# Side-chain recognition between a minibinder and a lipoprotein-sorting protein

The target was an outer membrane lipoprotein-sorting protein from Nannocystis: MQRWILAMALALGGAAACDDNGGEGGKSGAAPQAELTAEQVVAKHLAALGGLDKLKATKTLVIRGEYQEGSSVDAFVAYRARPNKFRKEGTHEGKAFVKVFDGDKGWLAEGDAPMGPVPAEHAVKMKQYAEFDDALVDAAARGHKVELVGAEDVKGGKAYHLQLTLANGDVEQRWLDATTFLDVKRTVAFKDKSGAQKTKHVTFSDWREVGGLKFNFASEGEVDGKISKVKVQSIEVDGAIDPAKFTAQLANTVAMAR

The starting design was a 79-residue minibinder: DEDELTEEAKPLLRAFFISDDDEDDGFTLEDMVRSALKMSGLDPDEEDVEEVIELFEETGNPEEVVELVMRIIRRRRRR

Modelled complex:
Amino acid sequence: MQRWILAMALALGGAAACDDNGGEGGKSGAAPQAELTAEQVVAKHLAALGGLDKLKATKTLVIRGEYQEGSSVDAFVAYRARPNKFRKEGTHEGKAFVKVFDGDKGWLAEGDAPMGPVPAEHAVKMKQYAEFDDALVDAAARGHKVELVGAEDVKGGKAYHLQLTLANGDVEQRWLDATTFLDVKRTVAFKDKSGAQKTKHVTFSDWREVGGLKFNFASEGEVDGKISKVKVQSIEVDGAIDPAKFTAQLANTVAMAR
Amino acid sequence: DEDELTEEAKPLLRAFFISDDDEDDGFTLEDMVRSALKMSGLDPDEEDVEEVIELFEETGNPEEVVELVMRIIRRRRRR
């Protein structure tokens, strides 16, 4: 029932690859004790990821990895491109799946079945997910609000706690290591497929540099005590992607994805 | 064509259950059932939607849910 809640690989790839501090000074009057403002914390985070200019100059990502829940291990490939395009191919319990967004319309498929179109009223959320840049990039210009809640202990270290309120009303909590300014953990409120309000707790690890950018190659998600794990195998930054990957024309085959 | 619209709803419903990333669409089962009915040219009936949700809560079985939705679509098109 809850298996689809624990799939985190695309979010990690997107979150790690796309940052931009819009260069416009954001006013922060909310940092009660910290020497840093929310804007300064965000700027240090973007610098730690490889720098705003490099993040904004990145055009494509191909991420390959494995999703683990219990004894199940499922391969996936995620393709991302500007503007607002993605494709995810994977397996679940021996069945292939694909999800595609071409920047305007989305499709889903299971196995070798024809791709089913996502209704237009639901494509809005796919478009938000497809946004190449992380929510912290140009956050104010995109209608997001970023607040520094404070600094606190996380897993035996200090972290800055940010609260993000997205333009769509969604709220995220993020903890950035006070020394490295890389993600330690996040919480994301969501409705599960049954409509029940849930919170996903995500921890991040195995930070590596690829193409001048930092990416987490491992993460662990938890919802109601159920654990899932993502292990990234490779990331290709700015490689060519066949434009047909972002259409309904290609069948889902993880074995043909390279 | 009535059969063509019905067949389009089925792949979408199946793919919804095997998707591994809820964050990329944020849709609930209720949303997808309503969408499948609309794709088939029907106004969603609250009783039908509730019936599908209850079946999933009781069984956790995606194939039974898909079959129930398809039966609802076919039944209502005969009226």
């Amino acid at each position: 029932m809850q298996r689809w809640i624990l799939a985190m690989a695309l979010a990690l790839g997107g979150a790690a690859a796309c940052d931009d501090n819009g260069g416009e000074g954001g006013k922060s009057g909310a940092a009660p004790q910290a020497e840093l403002t929310a804007e300064q914390v965000v700027a240090k985070h973007l610098a730690a990821l490889g720098g705003l200019d490099k993040l904004k100059a990145t055009k494509t990502l191909v991420i390959r990895g494995e999703y683990q829940e219990g004894s199940s291990v499922d391969a996936f490939v995620a393709y991302r491109a500007r503007p607002n395009k993605f494709r995810k191919e994977g397996t679940h319990e021996g069945k292939a799946f694909v999800k595609v967004f071409d920047g305007d319309k989305g499709w889903l498929a299971e196995g070798d079945a024809p791709m089913g179109p996502v209704p237009a009223e639901h494509a809005v959320k796919m478009k938000q997910y497809a946004e190449f840049d992380d929510a912290l990039v140009d956050a104010a210009a995109r209608g997001h609000k970023v607040e520094l809640v404070g600094a606190e202990d996380v897993k035996g270290g200090k972290a800055y706690h940010l609260q993000l309120t997205l333009a769509n009303g969604d709220v995220e909590q993020r903890w950035l290591d006070a020394t490295t300014f890389l993600d330690v953990k996040r919480t994301v409120a969501f409705k599960d497929k049954s409509g029940a309000q849930k919170t996903k707790h995500v921890t991040f690890s195995d930070w590596r540099e690829v193409g001048g950018l930092k990416f987490n190659f491992a993460s662990e998600g938890e919802v109601d005590g159920k654990i899932s794990k993502v292990k990234v195998q490779s990331i290709e930054v700015d490689g060519a992607i066949d434009p047909a990957k972002f259409t309904a024309q290609l069948a889902n085959t993880v074995a043909m994805a390279r | 064509d009535e059969d063509e619209l019905t067949e389009e709803a089925k792949p979408l419903l199946r793919a919804f259950f095997i998707s591994d990333d809820d964050e990329d669409d944020g849709f609930t089962l209720e949303d997808m059932v309503r969408s499948a009915l609309k794709m088939s040219g029907l106004d969603p009936d609250e009783e039908d939607v509730e019936e599908v949700i209850e079946l999933f809560e009781e069984t956790g079985n995606p194939e039974e849910v898909v079959e129930l939705v398809m039966r609802i679509i076919r039944r209502r098109r005969r009226r």

At the site, the binder's first helix lay against a nonpolar patch formed by target L108, A109 and P119. The following acidic loop reached target lysines K88 and K99, both on strands, and a target helix bearing H122, K125 and Y129. Target K193, on a loop, hydrogen-bonded to the binder's backbone.

All structures and binding outcomes here were computed predictions, not measurements. Each candidate was compared with its parent, the best design at that point. Mutated residues belong to the binder, and their contact partners to the target.

## 1. P11→S and D20→P

P11, in the first helix, grazed target P114, while loop residue D20 formed a salt bridge with K88. Predicted binding was improved, and the candidate became the parent. In a shifted pose, S11 hydrogen-bonded to the P114 backbone and P20 rested against Y67, H92 and F97. Either the new hydroxyl or proline's fit among aromatic rings may have helped.

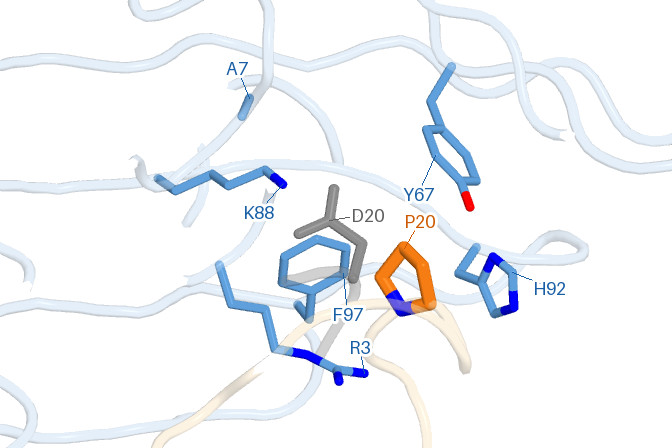
D20→P near target Y67, K88, H92 and F97, with the old side chain gray, the new one orange and target residues blue. In every panel, a dashed line is a polar contact in that particular model; the text counts only contacts that most of the models share.

## 2. F16→Y and F27→I

F16, in the first helix, lay against target K193, and loop residue F27 touched L108, V118, H122 and M126. The pair reduced predicted binding. Y16 preserved the K193 contacts, but I27 reached only M126, suggesting that isoleucine covered this surface less well than a broad ring.

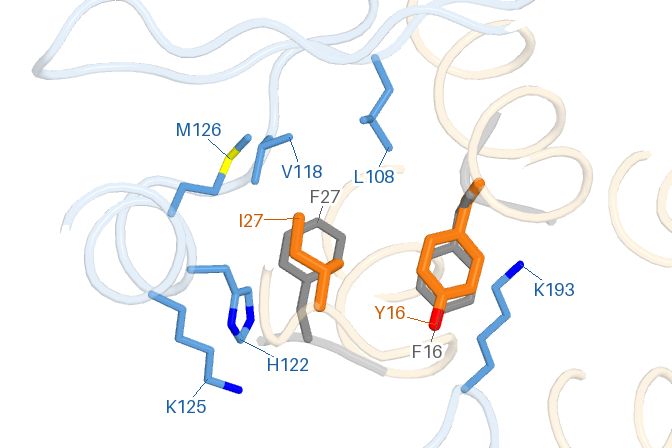
F16→Y and F27→I with target L108, H122, M126 and K193.

## 3. P20→F and D21→E

P20 sat against target Y67, H92 and F97, while D21 paired with K193 near the like-charged E69. Predicted binding was reduced. F20 met W4 and L108 instead, and E21 touched K193 without a salt bridge. Losing proline's rigidity may have unsettled the loop.

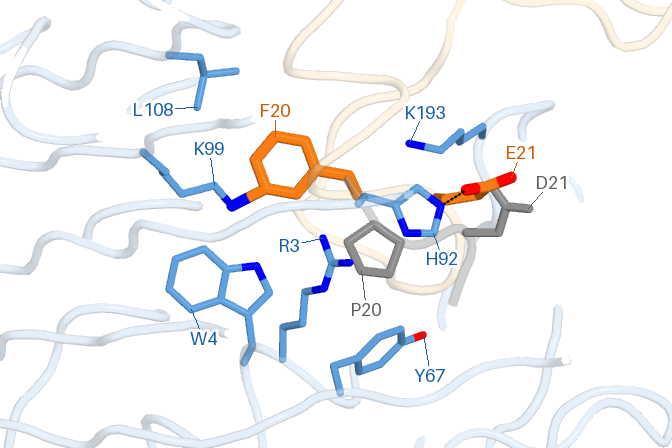
P20→F and D21→E with target W4, Y67, L108 and K193.

## 4. L12→D and A15→L

In the first helix, L12 contacted target L108 and G116, and A15 contacted L108 and A109. This candidate's predicted binding was greatly reduced. D12 only brushed G116, L15 kept alanine's partners, and binder S11 lost its hydrogen bond. A carboxylate probably suited the nonpolar patch poorly, although bulk at position 15 may also have mattered.

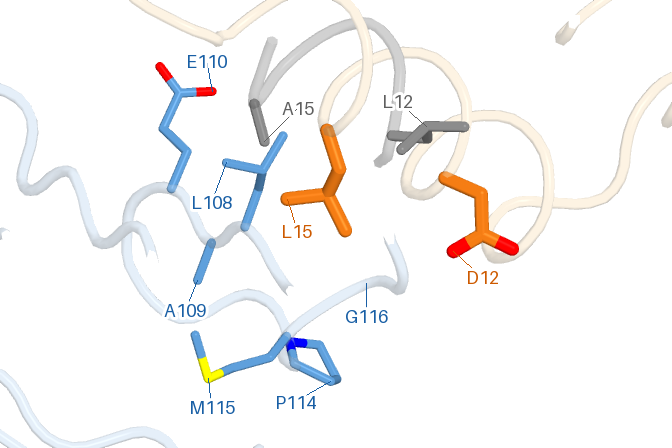
L12→D and A15→L near target L108, A109 and G116, with the old binder laid onto the new pose.

## 5. D21→Y and E23→F

D21 formed a salt bridge with target K193, while E23, further along the loop, paired with K88 and K99 and touched Q2. With the two aromatic residues, predicted binding was reduced. Y21 lay along F190, D192 and K193, and F23 moved to V188 and F190. The new packing apparently did not compensate for the lost ion pairs.

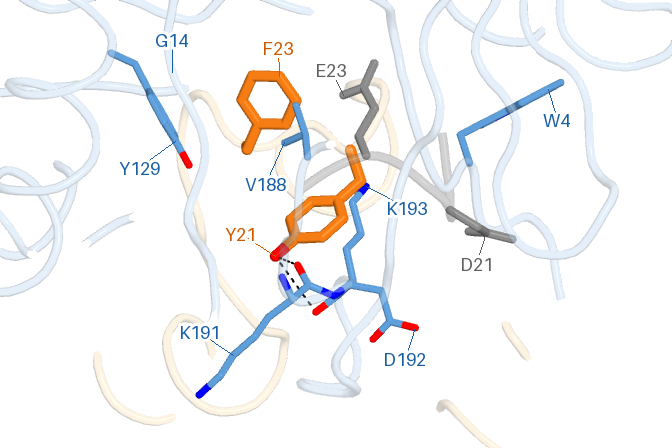
D21→Y and E23→F near target Y129, V188 and K193, with the old binder overlaid on the new pose.

## 6. F16→S and D21→E

Both original residues engaged target K193, F16 through packing and a backbone hydrogen bond, D21 through charge. The mutations reduced predicted binding. S16 kept only the hydrogen bond, and E21 found no steady partner, so a looser hold on K193 was a plausible cause.

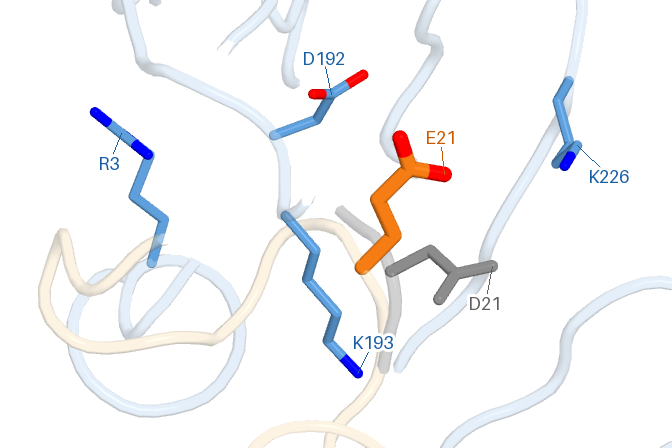
D21→E with target R3, D192 and K193.

## 7. A15→R and E23→W

A15 sat against target L108 and A109, and E23 paired with K88 and K99. Predicted binding was reduced. The pose shifted, R15 retained only L108, and W23 lay on K88, E89 and G90 without salt bridges. Binder S11 lost its bond to target P114 and binder L12 left L108, suggesting that added bulk displaced the helix.

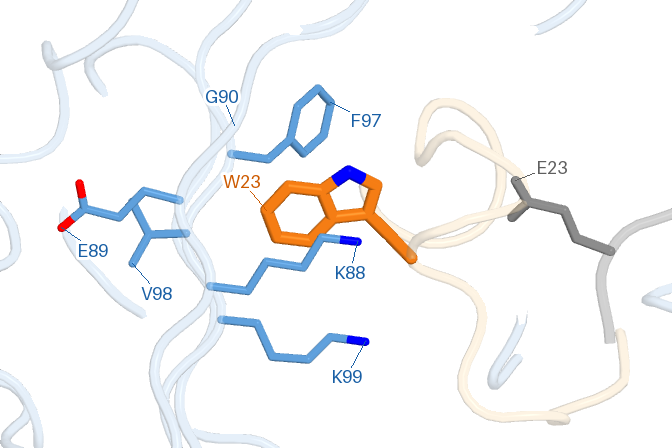
E23→W near target K88, E89, G90 and K99, with the old binder laid onto the new pose.

## 8. S11→A and R14→D

S11 hydrogen-bonded to the backbone of target P114, and R14, a helical turn away, leaned on E110. Together the changes reduced predicted binding. A11 lacked the bonding hydroxyl, and D14 placed a negative charge beside E110. Either effect could account for the result.

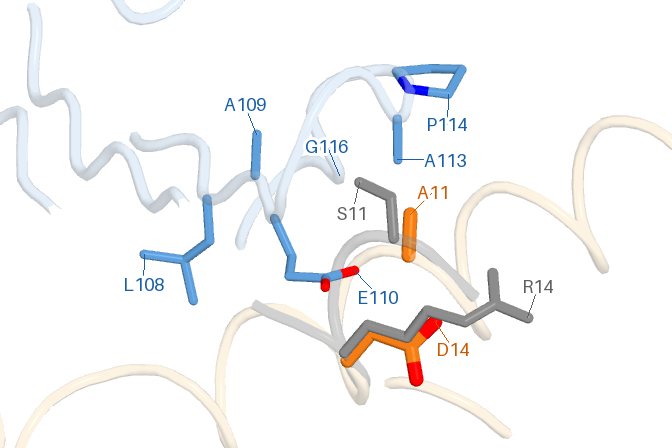
S11→A and R14→D with target E110, P114 and G116.

## 9. D21→E, E23→R and E57→M

D21 paired with target K193 and E23 with K88 and K99, while E57, in the third helix, had no steady partner. Predicted binding was reduced. E21 touched D192 and K193, R23 turned to L10 and V188, and M57 grazed S194. Binder D22 and D24 took over the pairing with target K88 and K99, but binder P20 lost Y67 and H92, a possible cost of rearranging the loop.

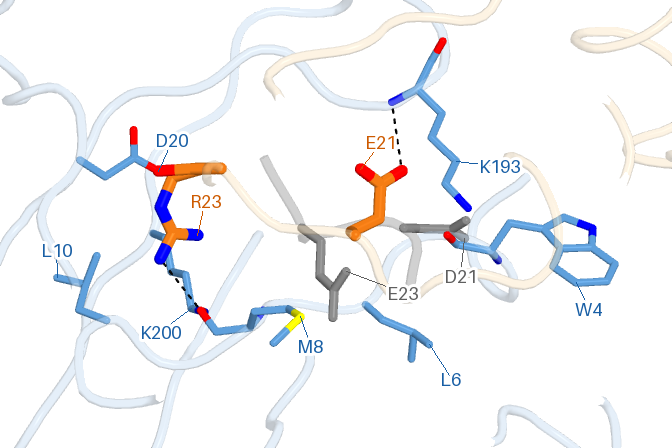
D21→E and E23→R near target L10, K193 and K200, with the old binder overlaid on the new pose.

## 10. L12→N, E23→Q and L29→K

L12 touched target L108 and G116, E23 paired with K88 and K99, and L29, in the second helix, shared a backbone hydrogen bond with K193. Here predicted binding was sharply reduced. N12 bonded to the P117 backbone but left L108, Q23 moved to F190, and K29 had no steady contact. A polar residue at position 12 was again a likely contributor, though its effect was not isolated.

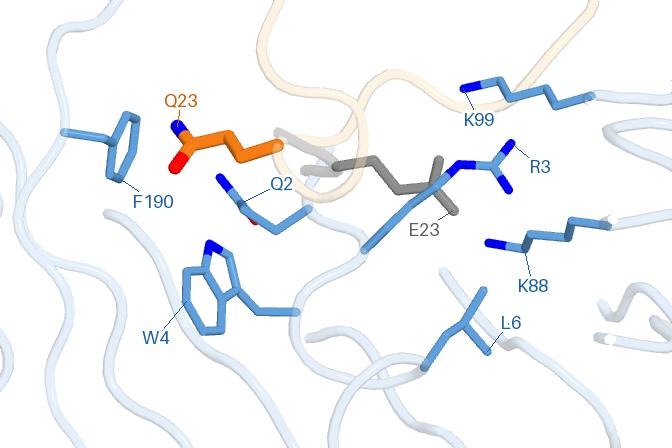
E23→Q with target K88, K99 and F190.

## 11. F17→L and F56→Y

F17, in the first helix, made a backbone hydrogen bond to target K193, and F56, in the third, lacked a steady contact. Predicted binding was improved, and both mutations were carried forward. L17 kept the bond, Y56 reached K193, and binder E63 gained a salt bridge with target K95. Fuller enclosure of K193 may have contributed.

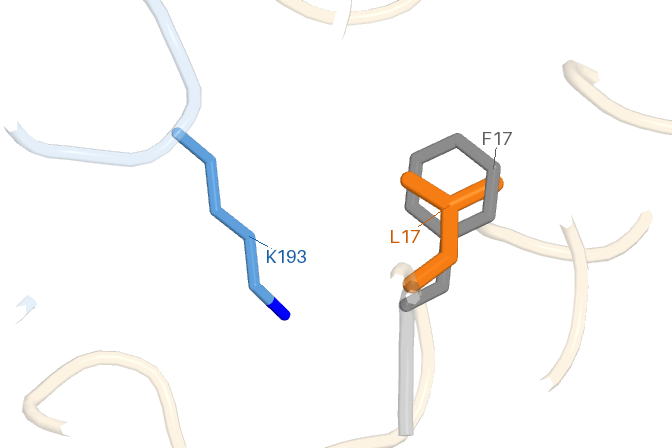
F17→L beside target K193.

## 12. D22→E and E23→I

In the new parent, D22 contacted target M1, R3, Y67, K200 and S228, while E23 formed salt bridges with R3, K88 and K99. Predicted binding was essentially unchanged, and the parent was retained. E22 kept Y67 and K200 and added W4, while I23 settled on V188 and F190. The E23 salt bridges thus seemed replaceable in this setting.

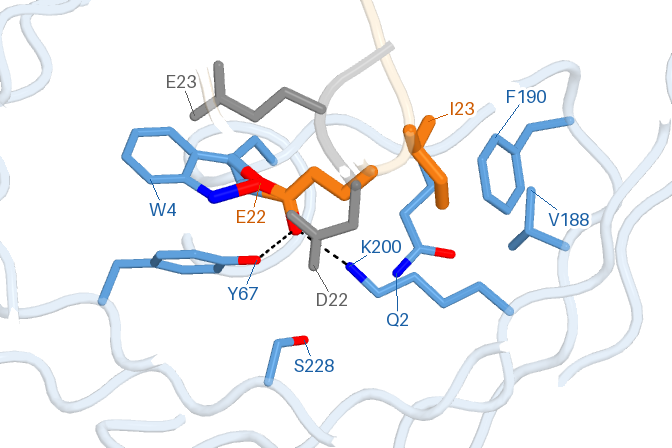
D22→E and E23→I with target Y67, V188, F190 and K200.

## 13. L12→V, D24→T and A36→L

L12 lay against target L108, G116, P117 and V118, and loop residue D24 contacted M1, Q2 and Y129. A36, in the second helix, had no steady partner. The combination improved predicted binding and became the parent. V12 kept leucine's partners, T24 moved onto K193, and L36 still lacked a steady contact. Binder F16 gained target L108 and H122, and binder D21 gained a backbone bond to K193, so the benefit may have come from a reseating of helix and loop.

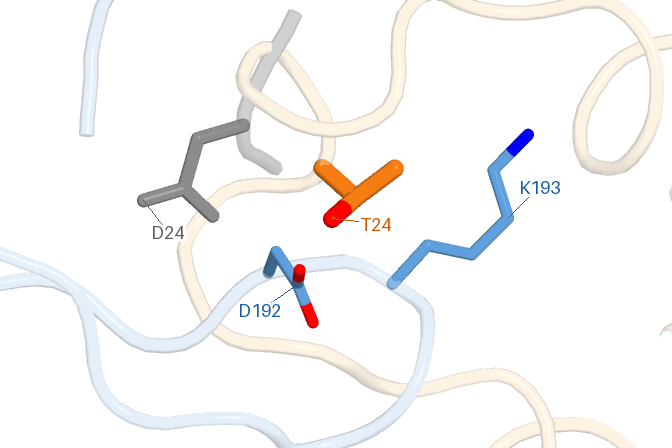
D24→T near target D192 and K193, with the old binder laid onto the new pose.

## 14. F16→Y and K38→R

F16 now spanned target L108, H122 and K193, while K38, in the second helix, made no steady contact. Predicted binding was reduced. Y16 held only K193, and R38 skimmed E121. Tyrosine's hydroxyl may have been poorly accommodated, consistent with candidate 2.

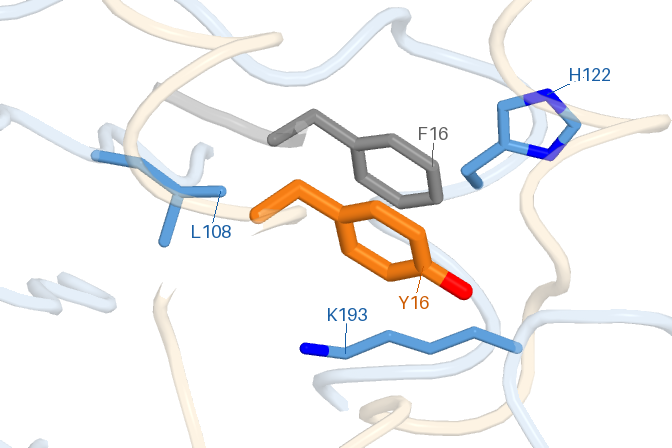
F16→Y with target L108, H122 and K193.

## 15. E4→T and S19→Q

E4, near the binder's N-terminus, had no steady partner, and loop residue S19 made a backbone hydrogen bond to target K193. The mutations left predicted binding about unchanged and were not kept. T4 found no partner, while Q19 added contact with F97 and a hydrogen bond to K99. Binder V12 and F16 both lost target L108, perhaps offsetting those gains.

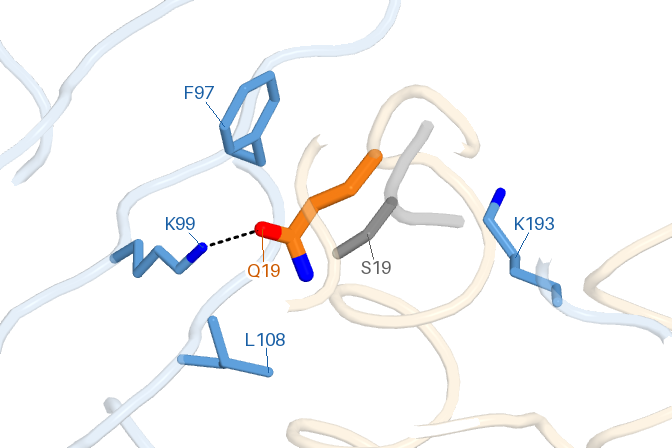
S19→Q with target F97, K99, L108 and K193.

## 16. I18→Q and T24→Y

I18, ending the first helix, rested on target K95 and E110, and T24 on K193. Predicted binding was greatly reduced. Q18 formed hydrogen bonds with H92 and E110, and Y24 swung to K99, L108 and H122. Binder V12 lost target P117 and V118, and binder F16 lost L108, suggesting that the new contacts came at the expense of the helix's nonpolar fit.

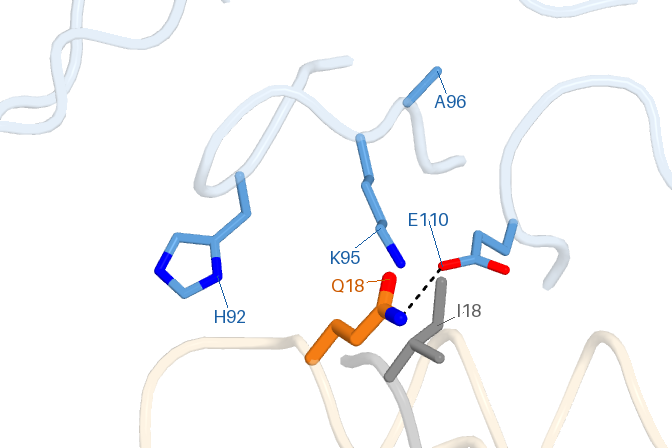
I18→Q with target H92, K95 and E110.

## 17. I18→S, F27→I and R74→E

I18 touched target K95 and E110, and F27 covered P119, E121, H122 and K125. R74, in the fourth helix, had no steady contact. The three mutations reduced predicted binding. S18 hydrogen-bonded to E110 but left K95, I27 kept only H122, and E74 found no partner. The smaller side chains at 18 and 27 probably covered too little surface.

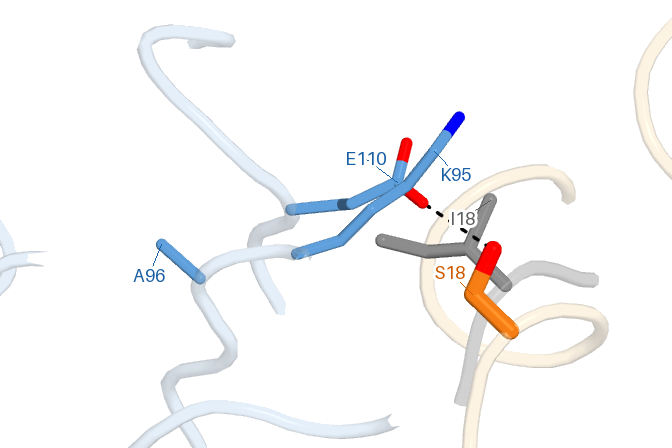
I18→S with target K95, A96 and E110.

## The resulting design

Candidate 13 was the best overall, with predicted binding greatly improved over the start and a confidently modelled interface. It carried P11→S, L12→V, F17→L, D20→P, D24→T, A36→L and F56→Y.

Its sequence was: DEDELTEEAKSVLRAFLISPDDETDGFTLEDMVRSLLKMSGLDPDEEDVEEVIELYEETGNPEEVVELVMRIIRRRRRR

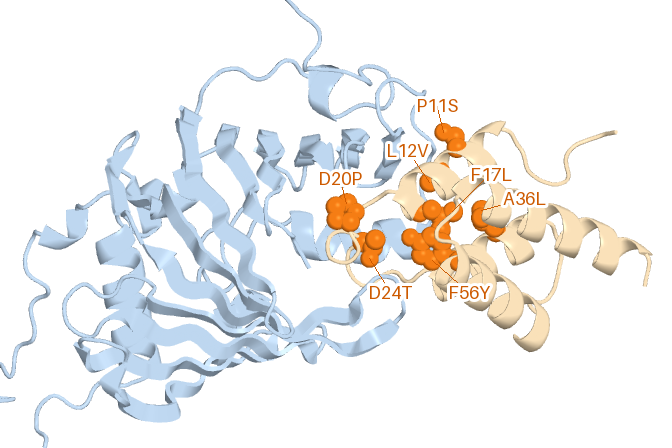
The final complex, with the target pale blue, the binder pale orange and side chains that differ from the start as orange spheres.

## What the target wants from a binder

Because mutations always came in groups, preferences at single positions remain inferences. In the binder's first helix, the predictions favored a largely nonpolar face toward target L108 and its neighbors: valine or leucine at 12, alanine at 15, phenylalanine at 16 and isoleucine at 18. Serine at 11 supplied a hydrogen bond at the edge.

In the binder's loop, they favored proline at 20 against target H92 and F97, phenylalanine at 27 against the H122 helix, and acidic residues at 21, 23 and 25 facing lysines, although 23 accepted isoleucine alongside D22→E. Target K193 served as a hub, held by backbone hydrogen bonds from binder positions 16, 17, 19, 21 and 29 and flanked by binder T24 and Y56.

The predictions disfavored candidates with polar residues at 12 or 18, bulk at 15, hydroxyl groups at 16, an acid at 14, larger residues at 20 or 21, tyrosine at 24 or isoleucine at 27. They generally favored preserving nonpolar packing over trading it for extra hydrogen bonds.